Fitting a nanobody to a PIN family toxin

A surface that mixes oily and charged side chains asks two things of a binder: cover the hydrophobic parts closely, and give nearby polar groups partners to replace the water they lose. The site here, a mostly helical face of a putative PIN family toxin from Fastidiosibacteraceae, is such a surface. All structures and binding effects described below are predicted by computation; none is measured in a laboratory.

The target sequence is: MPIKTQQEPAEIMKVVLDTNVVYSALYSKNGASYKILTTILAQETVITCISVSLICEYEAVLKRQFDHYFIDQFLRSYIDCSEKILIAYRYRPTGCDDKDEMVLEAAINAPADYLITHNVKDFKGAKSFNLEVVTPQQFLNVLKEINHG

The starting nanobody is: EVQLVESGGGLVQPGGSLRLSCAASGRTFSIDGVGWYRQAPGKGRELVAGIVVKYDDPGYADSVKGRFTISRDNAKNTLYLQMNSLRPEDTAVYYCAFARFFFDLIRGDDADYWGQGTLVTVSS

Structure prediction before any mutation:
């Protein structure tokens, strides 16, 4: 007969947010991107992962649209709450743009369980690295199943 | 729930000063950002000054930097806006706003709690 001899340890799910998800979360509180960001900030079961290159891209993209003060404070908070990833492996995709490369590099080197993006098709190269690429809405569904299961 | 009540608006001559107050009541433990907005007639609501509560770090719109000072009195649960060197273009209804996530202050109508507004008129 099987013996249940231990409690399962809490597993922390690692994710990387594509820049367009972070942008969408700051742009509107009414979408899946906002719900994911606020849920991650409120929970200890999911951790965001970042690299220097990814944070630099967030800064460049977000400061074109939003007030610099608030983006500085947002990035400060995001970095404080994130796992910092050293890039030991540079991925050379045949199907990704240069900015998608840095997002994918962070996810591979973490390694992340999920890469969350509005544009899943941009990350075809992720299939060779045990990495799930999902939309914000798809990730919300993952969170609901985990929280209920 | 949080209730916000602004006071201190009025008519002032160019170059004058006013101090706006925002008294907060209710459960403020979950508030991450606080700020002052203004809305001139026929225009959208714009953030004037804000504080990220976690860092207690004030920020200002370029149009008011050096003239306006945002501050908090935690014992009184009150947010202030000291407005100096007032100009006619500062004429607006000023709103106090509180947000559970400070980055909701970026979007003009997305804060969770709002005061009723107080009118500031800068005119000769």
């Amino acid at each position: 007969m099987p013996i249940k001899t231990q409690q399962e340890p809490a597993e922390i799910m690692k994710v990387v947010l594509d820049t367009n998800v972070v942008y969408s979360a700051l742009y509107s509180k009414n979408g899946a991107s906002y719900k994911i960001l606020t849920t991650i900030l409120a929970q200890e079961t999911v951790i965001t992962c970042i690299s220097v290159s990814l944070i630099c891209e967030y800064e460049a993209v977000l400061k074109r649209q939003f007030d610099h003060y608030f983006i500085d404070q947002f990035l400060r908070s995001y970095i404080d709450c994130s796992e910092k990833i050293l890039i030991a492996y540079r991925y050379r995709p045949t199907g990704c743009d240069d900015k998608d490369e840095m997002v994918l590099e962070a996810a591979i080197n973490a390694p992340a369980d999920y890469l969350i993006t509005h544009n899943v098709k941009d990350f075809k190269g992720a299939k060779s690295f045990n990495l799930e690429v999902v939309t914000p809405q798809q990730f919300l569904n993952v969170l609901k199943e985990i929280n209920h299961g | 729930e949080v209730q916000l009540v602004e006071s201190g608006g009025g008519l002032v001559q160019p170059g004058g000063s006013l101090r706006l107050s925002c008294a907060a009541s209710g459960r403020t433990f979950s508030i991450d950002g606080v700020g002052w907005y203004r809305q001139a007639p026929g225009k959208g609501r714009e953030l004037v000054a804000g504080i990220v509560v976690k860092y207690d770090d004030p920020g200002y719109a370029d149009s008011v930097k050096g003239r306006f000072t945002i501050s908090r009195d935690n014992a009184k649960n009150t947010l202030y806006l000291q407005m100096n060197s007032l100009r006619p273009e500062d004429t607006a209804v000023y709103y106090c706003a509180f947000a559970r996530f400070f980055f909701d202050l970026i979007r003009g109508d997305d804060a969770d709690y709002w005061g009723q507004g107080t009118l500031v008129t800068v005119s000769s």

Numbering is sequential along each chain, with no antibody scheme. Mutations are always in the binder, and each trial is compared with the template, the best design so far.

Trial 1 makes D57Q in CDR2 and D104P in CDR3. D57 hydrogen-bonds to the target's Y69 and Q73, while D104 forms a salt bridge with its K29 and a hydrogen bond with its Y34. The calculation strongly disfavors the pair. No reliable pose emerges, so new contacts are unknown; losing two polar anchors at once may be the cause.

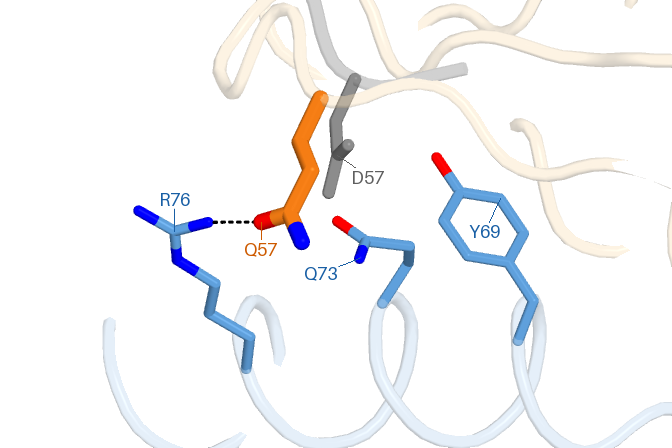
D57Q near target Y69, Q73 and R76, with the old side chain gray, the new one orange and target residues blue. The close-ups each come from a single predicted structure, whose polar contacts are dashed; the description keeps to bonds found in a majority of the models.

Trial 2 combines V52N, F103I and D104P. V52 in CDR2 rests against target Q73, F103 in CDR3 covers the target's hydrophobic patch of L26, Y34, L37, T38, L41 and F74, and D104 holds K29 and Y34. Predicted affinity is lower. N52 adds a hydrogen bond to Q73, but I103 covers less of the patch and P104 only grazes Y34. Proline cannot replace the aspartate's polar bonds, a plausible cost.

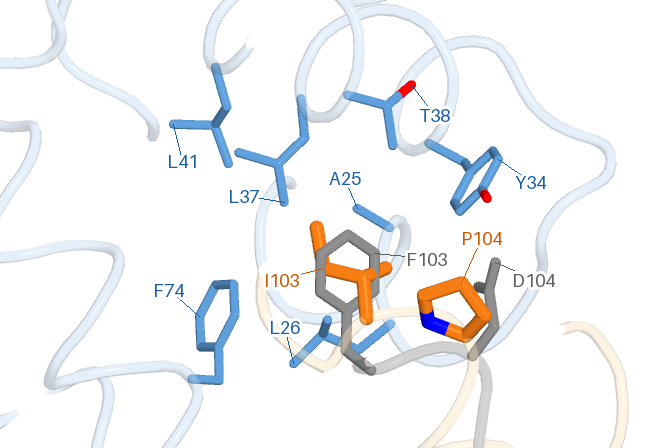
F103I and D104P with target L26, Y34, L37 and F74.

Trial 3 pairs F103I, on that same patch, with G50A in CDR2, where glycine scarcely reaches target Y69. This design is predicted to bind better and becomes the template. A50 packs against target F70 and makes a backbone hydrogen bond to Q73, while I103 keeps L26, Y34 and F74. The added methyl may fill a gap, though neither mutation is tested alone.

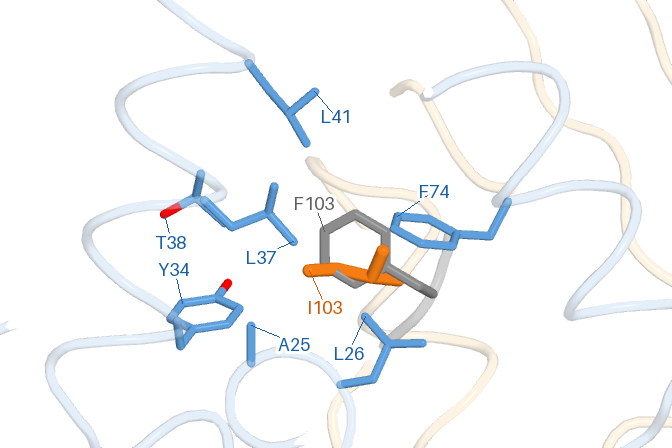
F103I among target L26, Y34, L37, T38, L41 and F74.

Trial 4 introduces D57N and D110E. In this template D57 has a salt bridge with target R76 and a backbone hydrogen bond to Q73, and D110 in CDR3 lies against target K29. The variant is predicted to bind more weakly. N57 offers R76 only a neutral hydrogen bond, and E110 all but leaves K29. Either loss could matter.

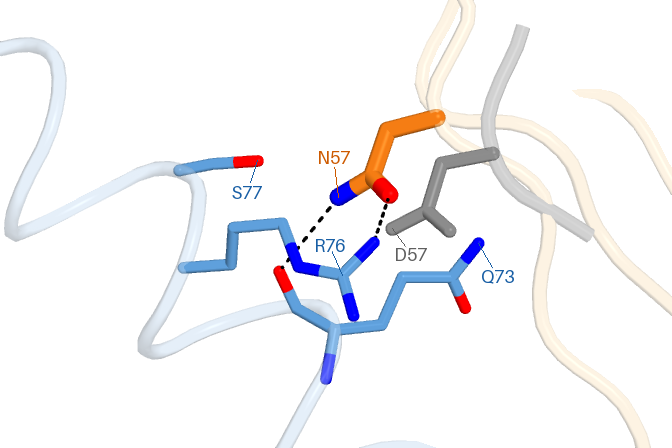
D57N beside target Q73, R76 and S77.

Trial 5 tests I51V, at a CDR2 residue that just brushes target Q73. Predicted affinity is essentially unchanged, and the template stays. Valine makes the same faint contact, suggesting that the missing carbon does little at the interface.

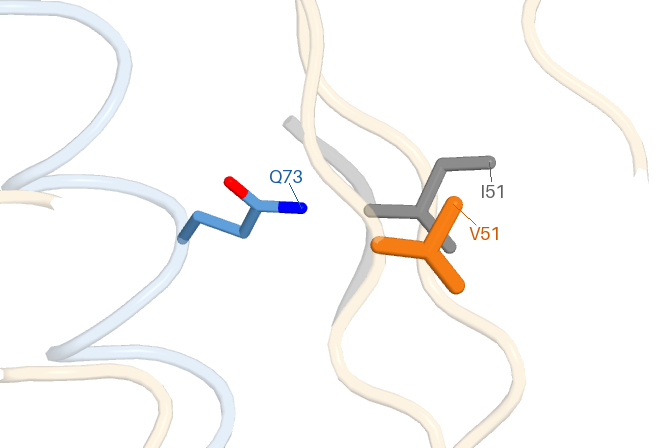
I51V and target Q73.

Trial 6 makes P58A and F102I. P58 in CDR2 hardly meets target Q73, whereas F102 in CDR3 packs against Q73 and F74. The combination is predicted to bind worse. A58 remains peripheral, I102 only skims the target, and binder A50 and D57 lose their backbone bonds to Q73. Isoleucine may lack the ring's reach, and removing proline may loosen CDR2.

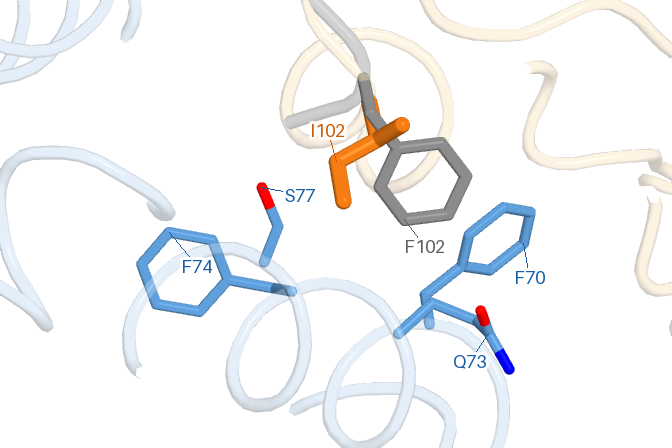
F102I facing target F70, Q73, F74 and S77.

Trial 7 changes only D57, the partner of target R76 and Q73, with D57G. Predicted affinity is lower. Glycine keeps the backbone bond to Q73 but loses the salt bridge. Together with the glutamine and asparagine variants, this suggests that the negative charge matters, although glycine also adds flexibility.

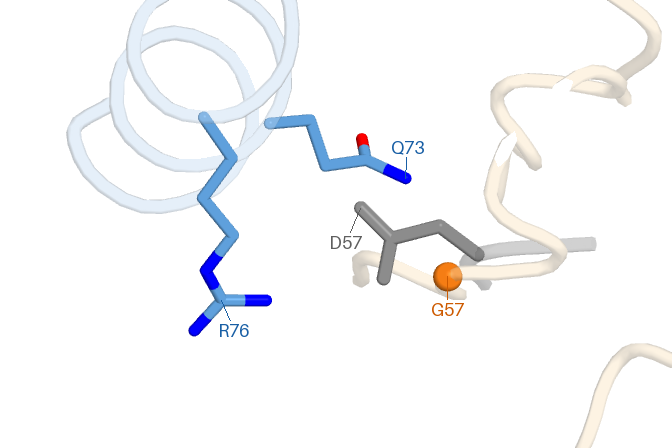
D57G with target Q73 and R76.

Trial 8 combines A50G and R107W. A50 contacts target F70 and Q73; R107 in CDR3 hydrogen-bonds to the backbone of target A25 and L26 and lies along L26 through K29. The design is heavily disfavored by the calculation, which finds no trustworthy pose. Since the starting nanobody docks with glycine at 50, suspicion falls on tryptophan, which cannot reproduce arginine's fan of hydrogen-bond donors.

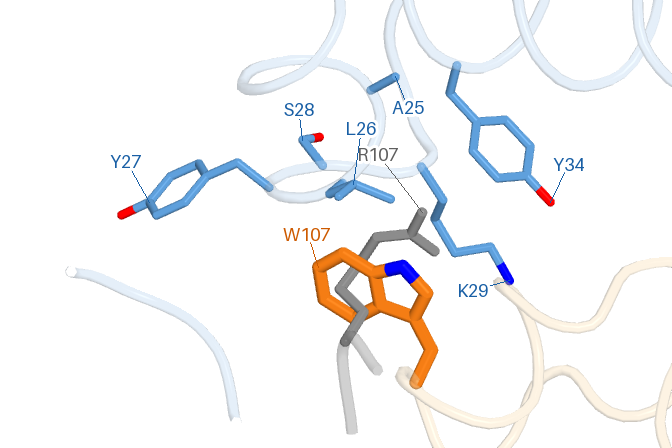
R107W by target A25, L26, Y27, S28 and K29.

Trial 9 makes V52F and R100W. V52 sits against target Q73, and R100 in CDR3 has no consistent target contact. Predicted affinity is much lower. F52 contacts target S77 instead, W100 still finds no steady partner, and binder I103 loses target L26. The bulky rings may displace the loops, but the contacts do not fully explain so large a drop.

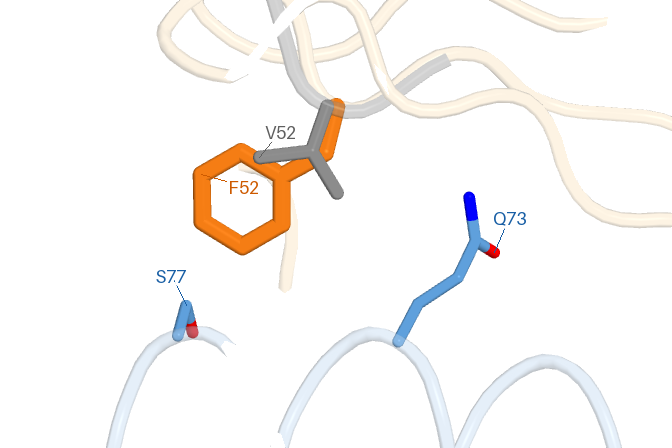
V52F near target Q73 and S77.

Trial 10 brings together V52N, F102W and I103F. V52 touches target Q73, F102 touches Q73 and F74, and I103 touches L26, Y34 and F74. The calculation disfavors this set. N52 hydrogen-bonds to Q73 and F103 regains the wider patch, but W102 trades F74 for Y69 and F70, and binder A50 and D57 lose their backbone bonds to Q73. These shifts may outweigh the extra coverage.

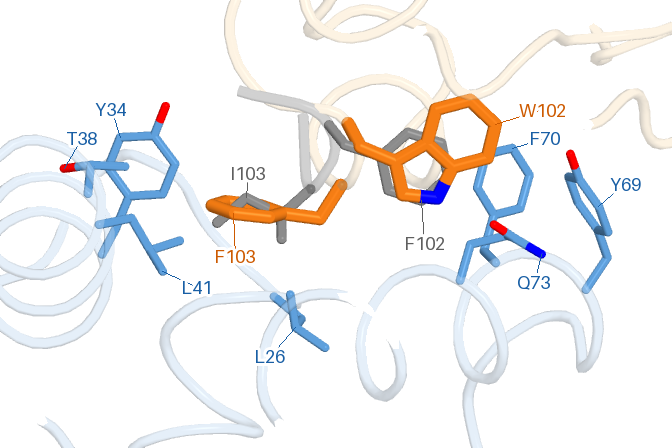
I103F and F102W with target L26, Y34, Y69, F70 and Q73.

Trial 11 makes I103Y and D110Y, replacing residues that meet the target's hydrophobic patch and K29, respectively. The result is predicted to bind far more weakly. Y103 covers the patch broadly and Y110 still touches K29, but binder R107 loses its bond to target A25. Burying a hydroxyl, or removing an acid beside a lysine, could be responsible.

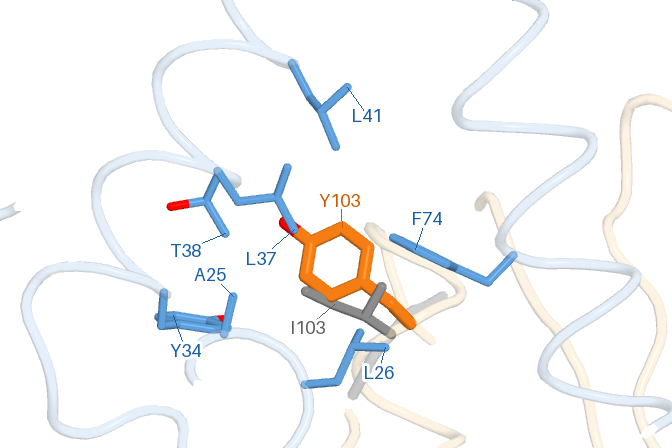
I103Y among target L26, Y34, L37, T38, L41 and F74.

Trial 12 tests Y55R in CDR2, where tyrosine packs against target S77 and D80 and hydrogen-bonds to D80. Predicted affinity is higher, and the mutation joins the template. R55 forms a salt bridge with D80 and packs along R76 and S77. The new charge pair apparently outweighs repulsion from R76, perhaps helped by binder D57 pairing with that arginine.

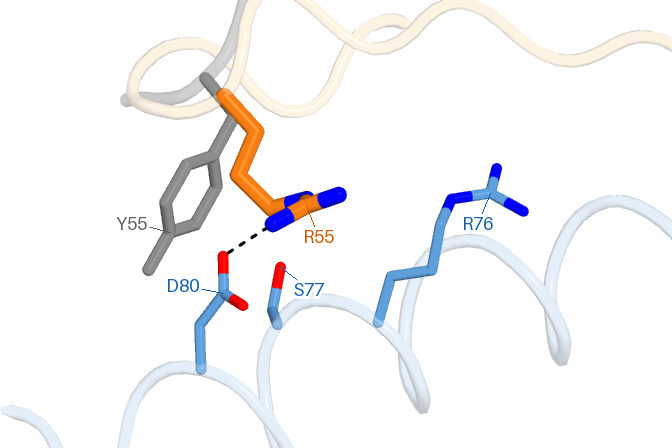
Y55R beside target R76, S77 and D80.

Trial 13 combines A50S with F101H and I106V in CDR3. A50 contacts target F70 and Q73, F101 contacts T38 and L41, and I106 contacts F66 and F70. The design is predicted to bind more tightly, so all three carry forward. S50 adds a second hydrogen bond to Q73, H101 keeps T38, and V106 keeps both phenylalanines. Binder framework residues L47 and A61 gain contact with target Y69. A closer fit along this helix may explain the gain, but no single mutation can be credited.

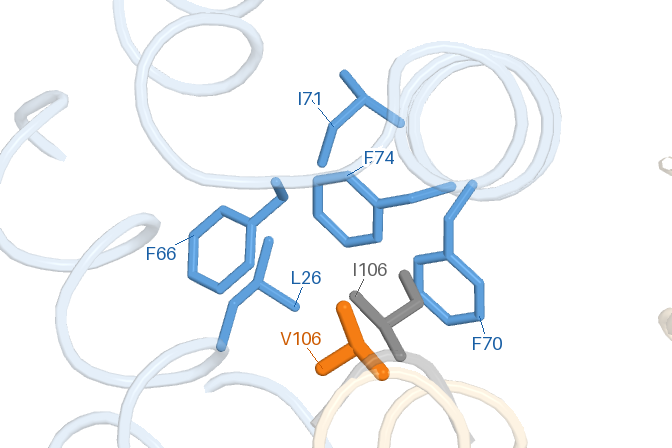
I106V with target F66, F70 and F74.

Trial 14 makes F102W and I103R. F102 now packs against target F74 and S77, and I103 against L26, Y34, L37, T38 and F74. Predicted binding is much worse, with no dependable pose. W102 permits a pose in trial 10, so forcing a charge into the hydrophobic patch is the likelier problem.

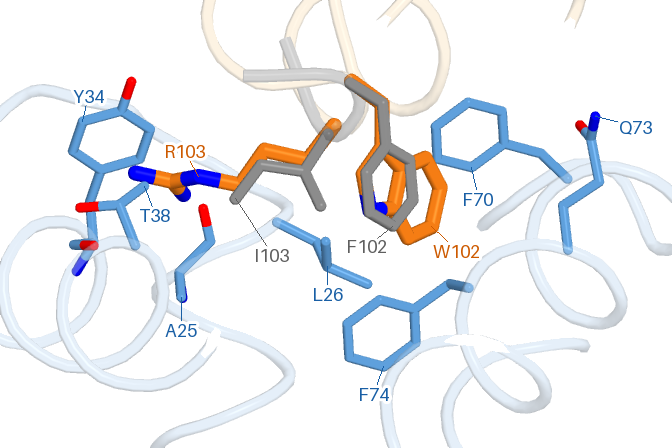
I103R and F102W laid onto the earlier design's pose, with target L26, Y34, F70 and F74.

Trial 15 introduces S50P, H101W and I103M. S50 hydrogen-bonds to target Q73, H101 touches T38, and I103 occupies the hydrophobic patch. The calculation strongly disfavors the trio and cannot place it with confidence. Proline removes the hydroxyl and constrains the backbone, while the other two could disturb CDR3 packing; their shares cannot be separated.

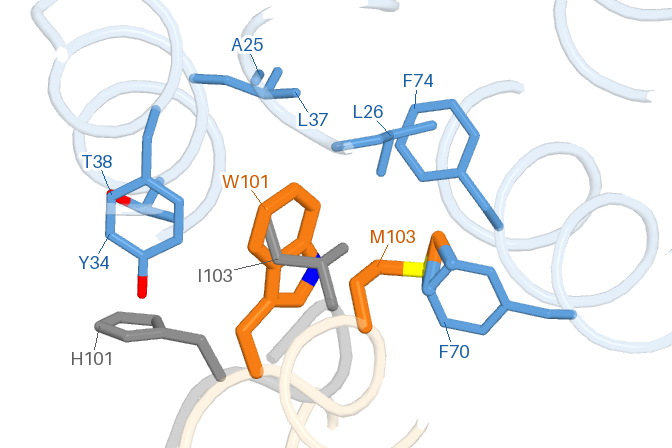
I103M and H101W near target L26, Y34, L37, T38 and F74.

The best design comes from trial 13 and carries G50S, Y55R, F101H, F103I and I106V. Its modelled interface is confident, and it is predicted to bind far better than the starting nanobody.

Its sequence is: EVQLVESGGGLVQPGGSLRLSCAASGRTFSIDGVGWYRQAPGKGRELVASIVVKRDDPGYADSVKGRFTISRDNAKNTLYLQMNSLRPEDTAVYYCAFARHFIDLVRGDDADYWGQGTLVTVSS

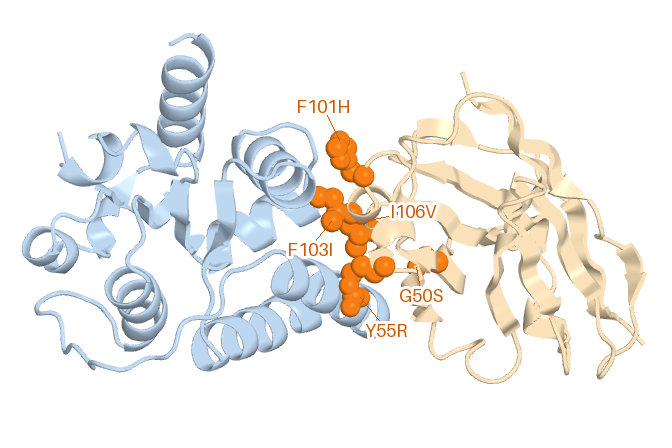
The final complex, with the target pale blue, the binder pale orange and side chains that differ from the start as orange spheres.

On this target, the predictions favor a hydrophobic CDR3 with polar anchors around it. Binder F102 and I103 cover target F74 and the patch around L26 and Y34, while L105 and V106 cover F70, with V106 also reaching F66. Binder D104 bonds to target Y34, R107 to the backbone of L26, and D110 sits by K29. In CDR2, the predictions favor small residues at 50 and 52 against target Q73, and complementary charges: R55 for target D80 and D57 for target R76. These two have the clearest support, each coming from a single mutation. Evidence from combined mutations is less direct, but argues against proline at 50 or 104, charge or tyrosine at 103, and bulky new rings at 52, 102 or 107.